Side-chain changes in a minibinder against an ArsR-type protein

The target was an HTH arsR-type domain-containing protein, a member of a helix-turn-helix family. Its site combined a largely helical surface with a loop near the amino terminus.

Target sequence: MNIEHKAMPESPEEMALVHHALENPIRRKMIILMIEGQLTVAEITEAVGESMLDYHLNRLVLARLIEVHEGHIVLTESGKAYGGLVKAQKEKGGADKI

Starting minibinder, 94 residues: SIEEMVKDSDPKSTANRILVIEISIENAKEMKIPAKAERFVRLILEYAKVLKKYAKLKKHKKKIKKLIKKLKKLLKKVLKDVKAERKRLGLKPN

Predicted starting complex, target first:
Amino acid sequence: MNIEHKAMPESPEEMALVHHALENPIRRKMIILMIEGQLTVAEITEAVGESMLDYHLNRLVLARLIEVHEGHIVLTESGKAYGGLVKAQKEKGGADKI
Amino acid sequence: SIEEMVKDSDPKSTANRILVIEISIENAKEMKIPAKAERFVRLILEYAKVLKKYAKLKKHKKKIKKLIKKLKKLLKKVLKDVKAERKRLGLKPN
């Protein structure tokens, strides 16, 4: 039996945490890198810099998109779902007629 | 509220907020809706309310109208699926 964490927030409050976490372009870049297999804090730090990194990681943890364990990052089911969509949206940026 | 928690930490926050709502709509289309339909309806209506507020800003109007249409389609699908499932189970329509 696989009672997975739902990829969808359970409440408006959880929704707001996801929105706050992903409205920042740096955190969107971070979750894309994690989707692409960069799953250590060291790798993310090198790619996006040290400035406010702990704050950014905490915002992603609070939204339950990632977990951090001794410098290693695990995407949750919600993090995989949202991260994949963030990446797909970035790659489609020029294809949509606005 | 969602609006209060999303306000004012980023100079481009309206565009970013619309982007995240779009991503959330796409995520909701992937979900197994009947199991949590009341929650999904609440979230869809909240998204529509926020998008209507941002539509007053003109510079995102076309994208916002497109997203509102997607929300209406999603809401219709959710309500239809819930009604069909309740009929299948012999429950009263909601």
């Amino acid at each position: 039996m696989n009672i997975e964490h739902k990829a969808m927030p359970e409440s408006p409050e959880e929704m707001a945490l996801v929105h706050h976490a992903l409205e920042n372009p740096i955190r969107r870049k971070m979750i894309i890198l994690m989707i692409e297999g960069q799953l250590t804090v060291a790798e993310i730090t090198e790619a996006v810099g040290e400035s406010m990194l702990d704050y950014h990681l905490n915002r992603l943890v609070l939204a339950r998109l990632i977990e951090v364990h001794e410098g290693h990052i695990v995407l949750t089911e919600s993090g995989k779902a949202y991260g994949g969509l963030v990446k797909a949206q970035k790659e489609k940026g020029g294809a949509d007629k606005i | 509220s969602i609006e209060e928690m999303v306000k004012d930490s980023d100079p481009k926050s309206t565009a970013n907020r619309i982007l995240v709502i779009e991503i959330s709509i796409e995520n909701a289309k992937e979900m197994k809706i009947p199991a949590k339909a009341e929650r999904f309806v609440r979230l869809i209506l909240e998204y529509a309310k926020v998008l209507k507020k941002y539509a007053k800003l003109k510079k995102h109007k076309k994208k916002i109208k497109k997203l509102i249409k997607k929300l209406k389609k999603l809401l219709k699908k959710v309500l239809k699926d819930v009604k069909a499932e309740r009929k299948r189970l012999g429950l009263k329509p909601n």

Every structure and every verdict on binding here came from computation, not measurement.

In the starting model, the binder's second helix lay across target H19, L22, E23, R28, Y82, L85, V86 and Q89, while its third helix met target M8, E10, M15 and H19. Each design was compared with the parent sequence, meaning the best so far, and its changes were carried forward only if it ranked higher.

1. With I to K at position 21, the binder was predicted to grip the target less well. Binder I21, in the second helix, had rested against target H19, and the lysine variant could not be placed reliably. A charged side chain probably suited this packing position poorly.

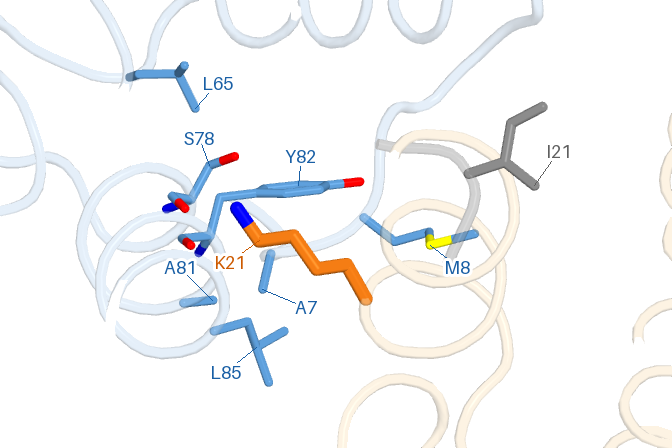
I to K at position 21, overlaid on the parent's pose, with the old side chain gray, the new one orange and target residues, including M8, Y82 and L85, blue. Dashes in these pictures mark polar contacts in a single prediction; the text goes by what most predictions agree on, which may be fewer bonds.

2. Changing N to Y at position 16 gave a lower predicted affinity than the parent sequence. Binder N16, in the second helix, had hydrogen-bonded to the backbone of target E23 and to target R28. No dependable complex emerged with tyrosine, whose ring presumably could not reproduce that compact arrangement.

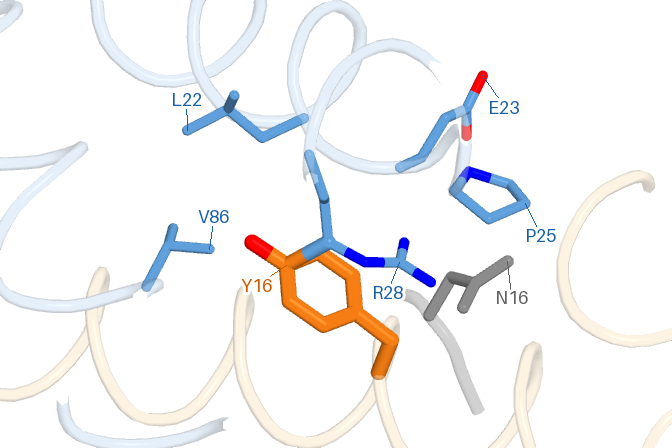
N to Y at position 16, with target E23, P25 and R28.

3. After N to Q at position 16, the binder showed a computed loss in affinity. Glutamine kept the amide, yet the binding mode became uncertain. Its extra methylene may have carried that group out of register with target E23 and R28.

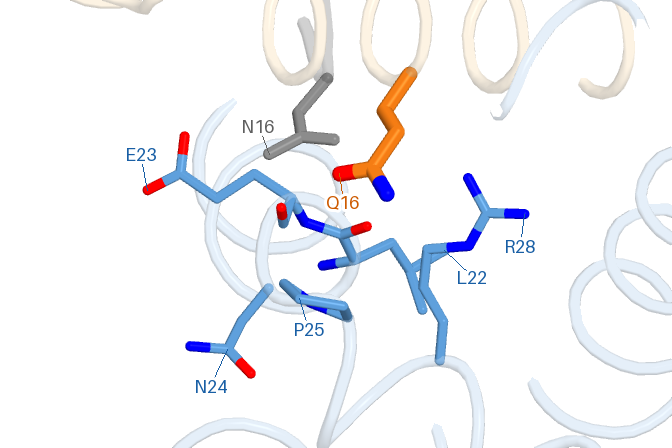
N to Q at position 16, beside target E23, N24 and R28.

4. N to L at position 16 left a weaker predicted binder. Leucine is close to asparagine in size, but its side chain cannot form hydrogen bonds, and no trustworthy placement resulted. Together, the three replacements suggested that this position needed both short reach and polarity.

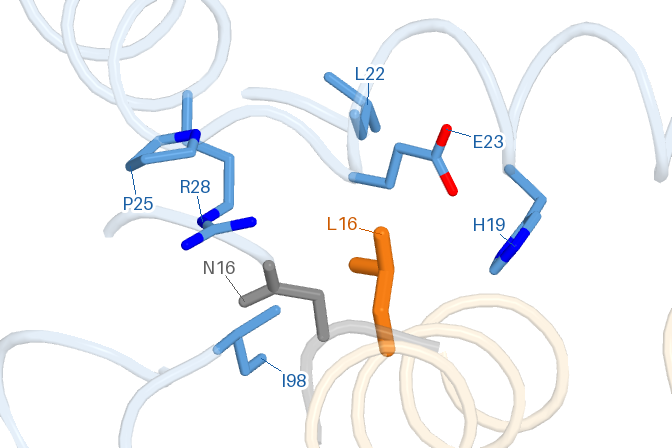
N to L at position 16, near target L22, E23 and R28.

5. Combining I to N at position 21 with S to Y at position 24 was predicted to worsen binding. Both original residues had met target H19, isoleucine by packing and serine by a hydrogen bond. The variant had no clear pose, and either lost packing or added bulk could have been responsible.

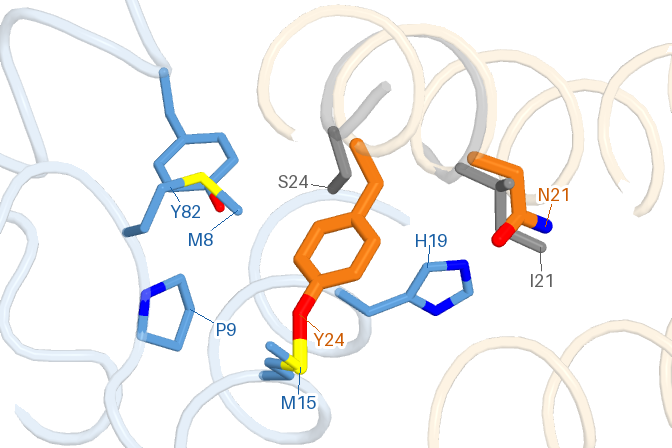
I to N at position 21 and S to Y at position 24, with target M15, H19 and Y82.

6. With V to L at position 6 and S to A at position 24, the modelled grip weakened. Binder V6, in the first helix, had made no lasting target contact, whereas alanine removed the hydroxyl available to target H19. That made position 24 the likelier cause, although the complex was too uncertain to inspect.

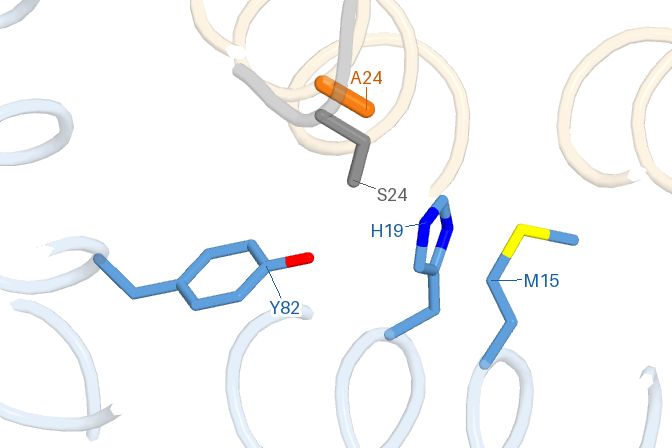
S to A at position 24, with target M15, H19 and Y82.

7. Predicted affinity was lower for I to V at position 2 together with E to G at position 26. Binder I2 had no regular target partner and E26 only grazed target L85, so contacts did not explain the result. Glycine may have destabilized the second helix, but there was no reliable complex in which to check.

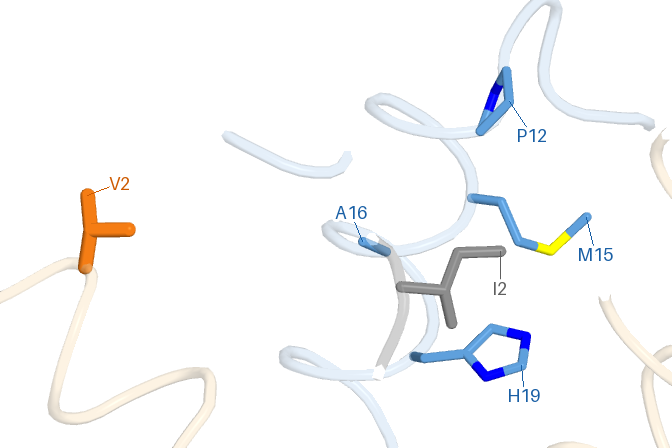
I to V at position 2, overlaid on the parent's pose, with target P12, M15, A16 and H19.

8. After V to L at position 6 alone, computed affinity roughly matched that of the parent sequence. Leucine, like valine, made no consistent target contact, although binder L43 gained packing against target P12. The change was not kept, but its neutrality pointed to the loss of S24 as the problem in design 6.

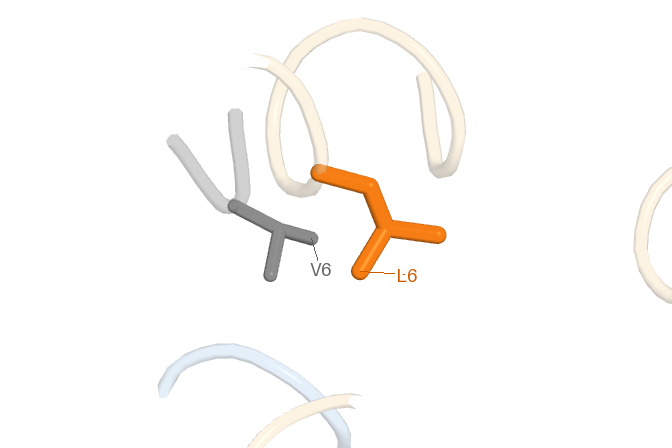
V to L at position 6, with the parent overlaid on the new pose and no target residue close enough to draw.

9. L to Y at position 19 with Y to L at position 47 left an about equally good binder in the prediction. Binder Y19 lay against target R28 and Q89, as leucine had, while L47 in the third helix kept target M15 but lost H19. The pose shifted and binder N27 reached target M8. Neither change was retained.

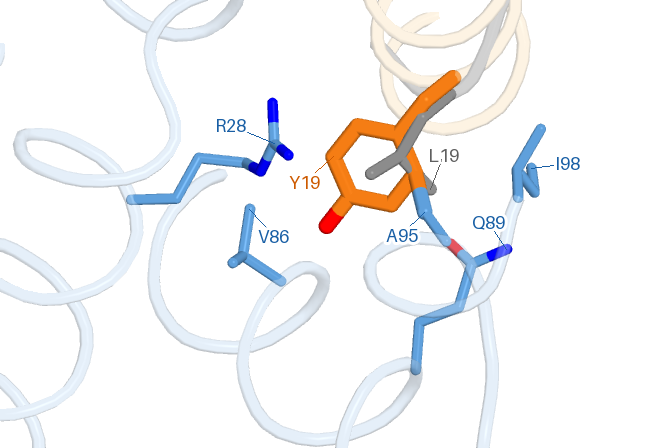
L to Y at position 19, among target R28, V86, Q89 and A95.

10. V to H at position 20 was expected to make a worse binder. Binder V20 had nestled among target H19, L22 and E23, in the middle of the site. Histidine gave no credible placement, perhaps because a larger, polar ring did not fit that space.

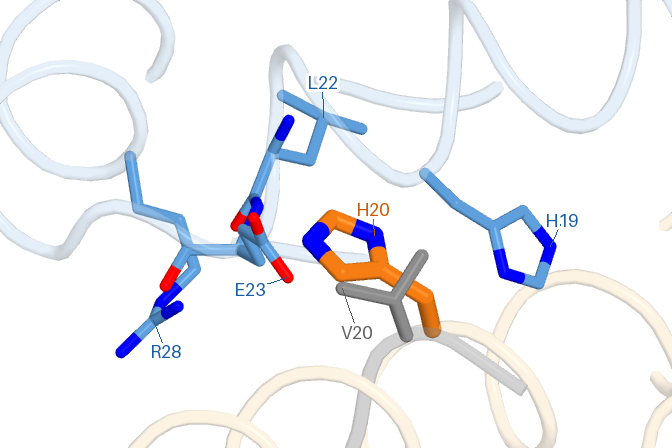
V to H at position 20, overlaid on the parent's pose, with target H19, L22, E23 and R28.

11. With S to W at position 24 and K to N at position 36, the predicted hold on the target was poorer. Binder S24 had hydrogen-bonded to target H19, and K36, in the third helix, had formed a salt bridge with target E10. The new pose was unresolved; crowding by tryptophan and loss of the charge were both plausible causes.

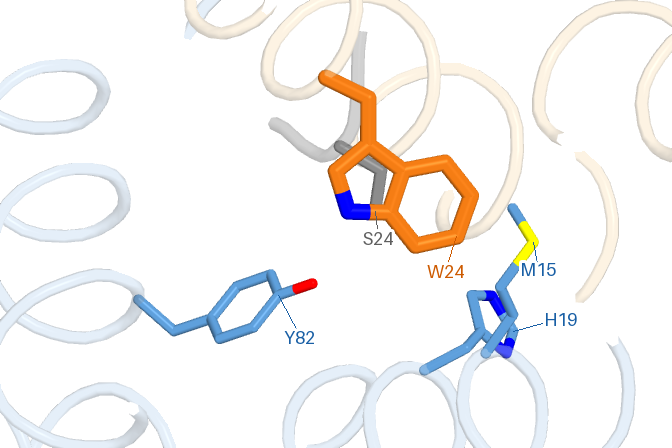
S to W at position 24, beside target M15, H19 and Y82.

12. The variant with V to F at position 6 had about the same modelled affinity as the parent sequence. Unlike valine, the ring just brushed target H19, and in the shifted pose binder N27 met target M8. These contacts apparently added little, and the starting design remained the parent sequence.

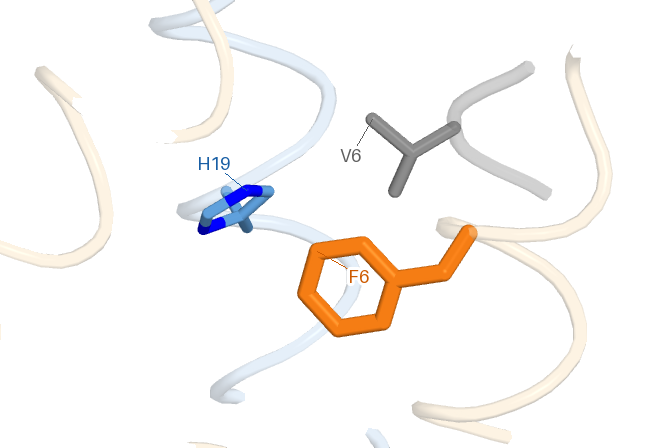
V to F at position 6, with the parent overlaid on the new pose, near target H19.

13. After R to Y at position 39, the binder showed a predicted gain in affinity. Arginine, in the third helix, had leaned on target E10; tyrosine kept that packing and added a hydrogen bond to its backbone. As the pose moved, binder F40 gained target P9 and M15, and the I21 backbone bonded to target H19. Binder N27 lost its bond to target A7, and A28 and M31 left target M8. The benefit may have reflected this whole rearrangement, and the design became the parent sequence.

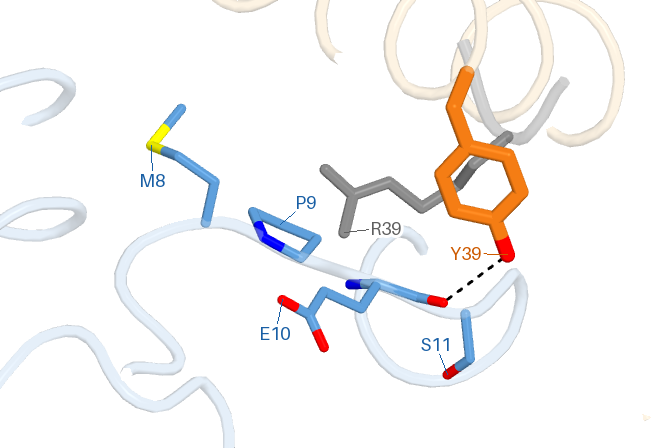
R to Y at position 39, alongside target M8, P9, E10 and S11.

14. S to A at position 24 with E to R at position 46 left a far weaker predicted binder. In the new parent sequence, binder S24 had packed against and hydrogen-bonded to target Y82, while E46 touched target P12. No convincing complex remained. Losing the serine again looked costly, but the charge reversal could also have contributed.

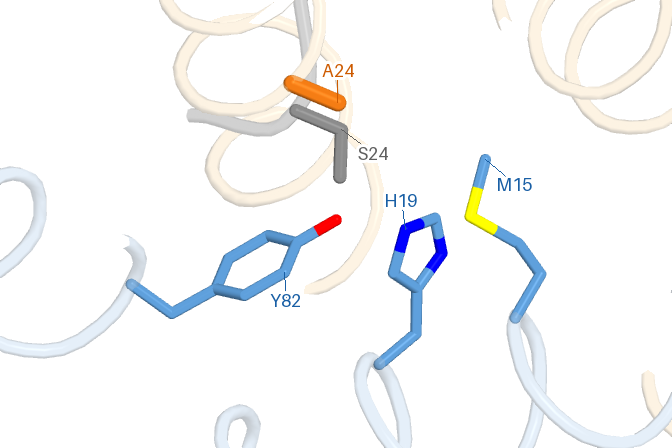
S to A at position 24, shown with target M15, H19 and Y82.

15. I to N at position 44 was predicted to bind much worse. Binder I44, in the third helix, had rested on target M15, and the variant could not be positioned with confidence. An amide was probably a poor partner for methionine and may also have disturbed the binder's own packing.

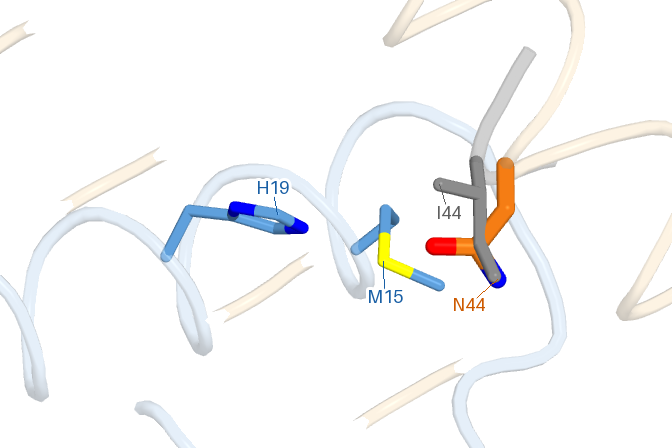
I to N at position 44, near target M15 and H19.

16. With I to A at position 21, the computed grip was far weaker. The backbone hydrogen bond to target H19 gave way to a glancing contact. Since alanine has the same backbone groups, the effect was presumably indirect, with isoleucine's hydrophobic bulk helping to hold the helix in position.

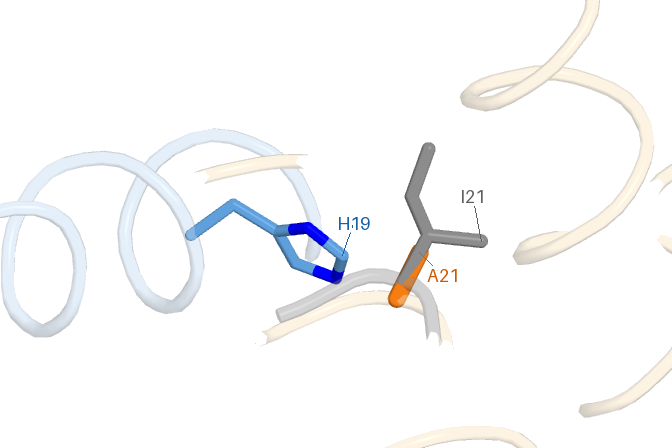
I to A at position 21, beside target H19.

17. Predicted affinity was higher with L to F at position 43. Leucine had contacted target E10, S11 and P12, whereas phenylalanine lay against M15, A16 and H19, a helical patch that plausibly suited a broad ring. The pose shifted, adding hydrogen bonds from the binder's L19 backbone to target Q89 and from binder N27 to target Y82, plus packing of binder V20 against target E23. The I21 backbone bond and some first-helix contacts were lost. F43 was carried forward.

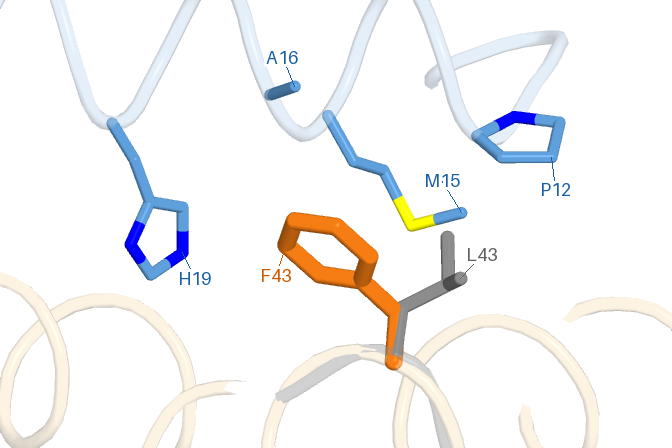
L to F at position 43, with the parent overlaid on the new pose, beside target P12, M15, A16 and H19.

18. After E to M at position 30 and Y to R at position 39, the binder gained modelled affinity. Binder E30, in the second helix, had lacked a stable target contact, and methionine lightly touched target L85. The restored arginine only skimmed target E10 and M15, where tyrosine had packed against S11, P12 and M15. These sparse contacts did not explain the gain, and neither change could be credited alone. Both entered the parent sequence.

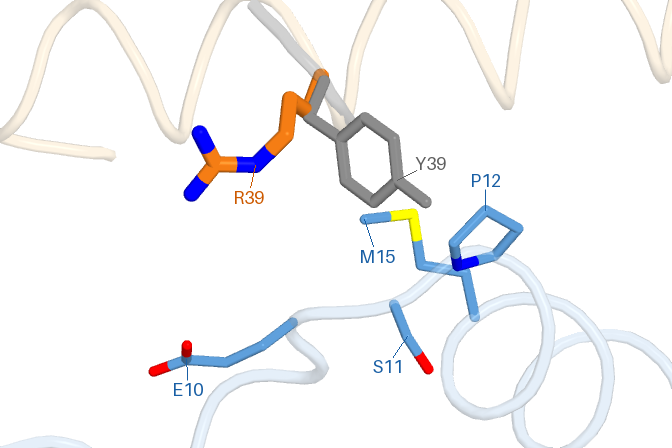
Y to R at position 39, with target E10, S11, P12 and M15.

19. N to A at position 27 with K to H at position 36 left a stronger predicted binder. Alanine stayed against target Y82 without asparagine's hydrogen bond, and binder positions 23 and 27 both lost target L85. Histidine replaced the salt bridge to target E10 with packing against M8 and E10 and a hydrogen bond to the P9 backbone. A closer fit to this loop may have outweighed the losses, although the changes were not tested separately. Both were kept.

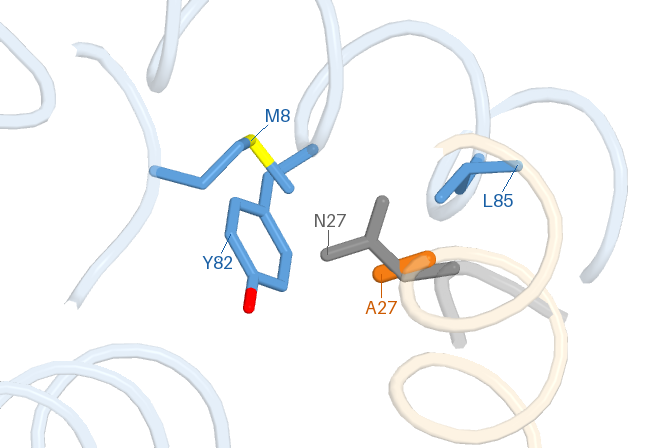
N to A at position 27, among target M8, Y82 and L85.

Design 19 was the best overall, and its predicted binding was far better than that of the start, with a confidently modelled interface. It carried A27, M30, H36 and F43, while position 39 had returned to arginine.

Final sequence: SIEEMVKDSDPKSTANRILVIEISIEAAKMMKIPAHAERFVRFILEYAKVLKKYAKLKKHKKKIKKLIKKLKKLLKKVLKDVKAERKRLGLKPN

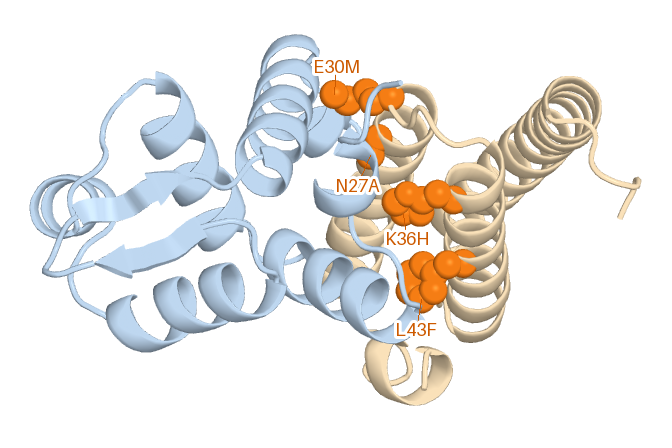
The whole final complex, with the target pale blue, the binder pale orange and side chains that differ from the start as orange spheres.

The predictions favored a second helix that mixed precise polar contacts with hydrophobic packing. In the final model, binder N16 hydrogen-bonded to target R28, R17 formed a salt bridge with target E23, E22 bonded to target Q89, and S24 bonded to target H19. Between them, compact V20 fitted against target H19, L22 and E23, while L19, I23, A27 and M30 covered the target surface around Y82, L85 and Q89.

On the third helix, the predictions favored an aromatic ring at position 43, joining binder F40 and Y47 over target M15 and H19. Histidine at position 36, tested only alongside A27, suited the target loop from M8 to E10. Tyrosine at position 39 helped in one background but was later dispensable, and position 6 tolerated larger hydrophobic residues without benefit. The changes to avoid, on these predictions, were longer or nonpolar residues at position 16, a bulky polar ring at position 20, small or polar replacements for I21, a polar replacement for I44 and, probably, the loss of serine at position 24.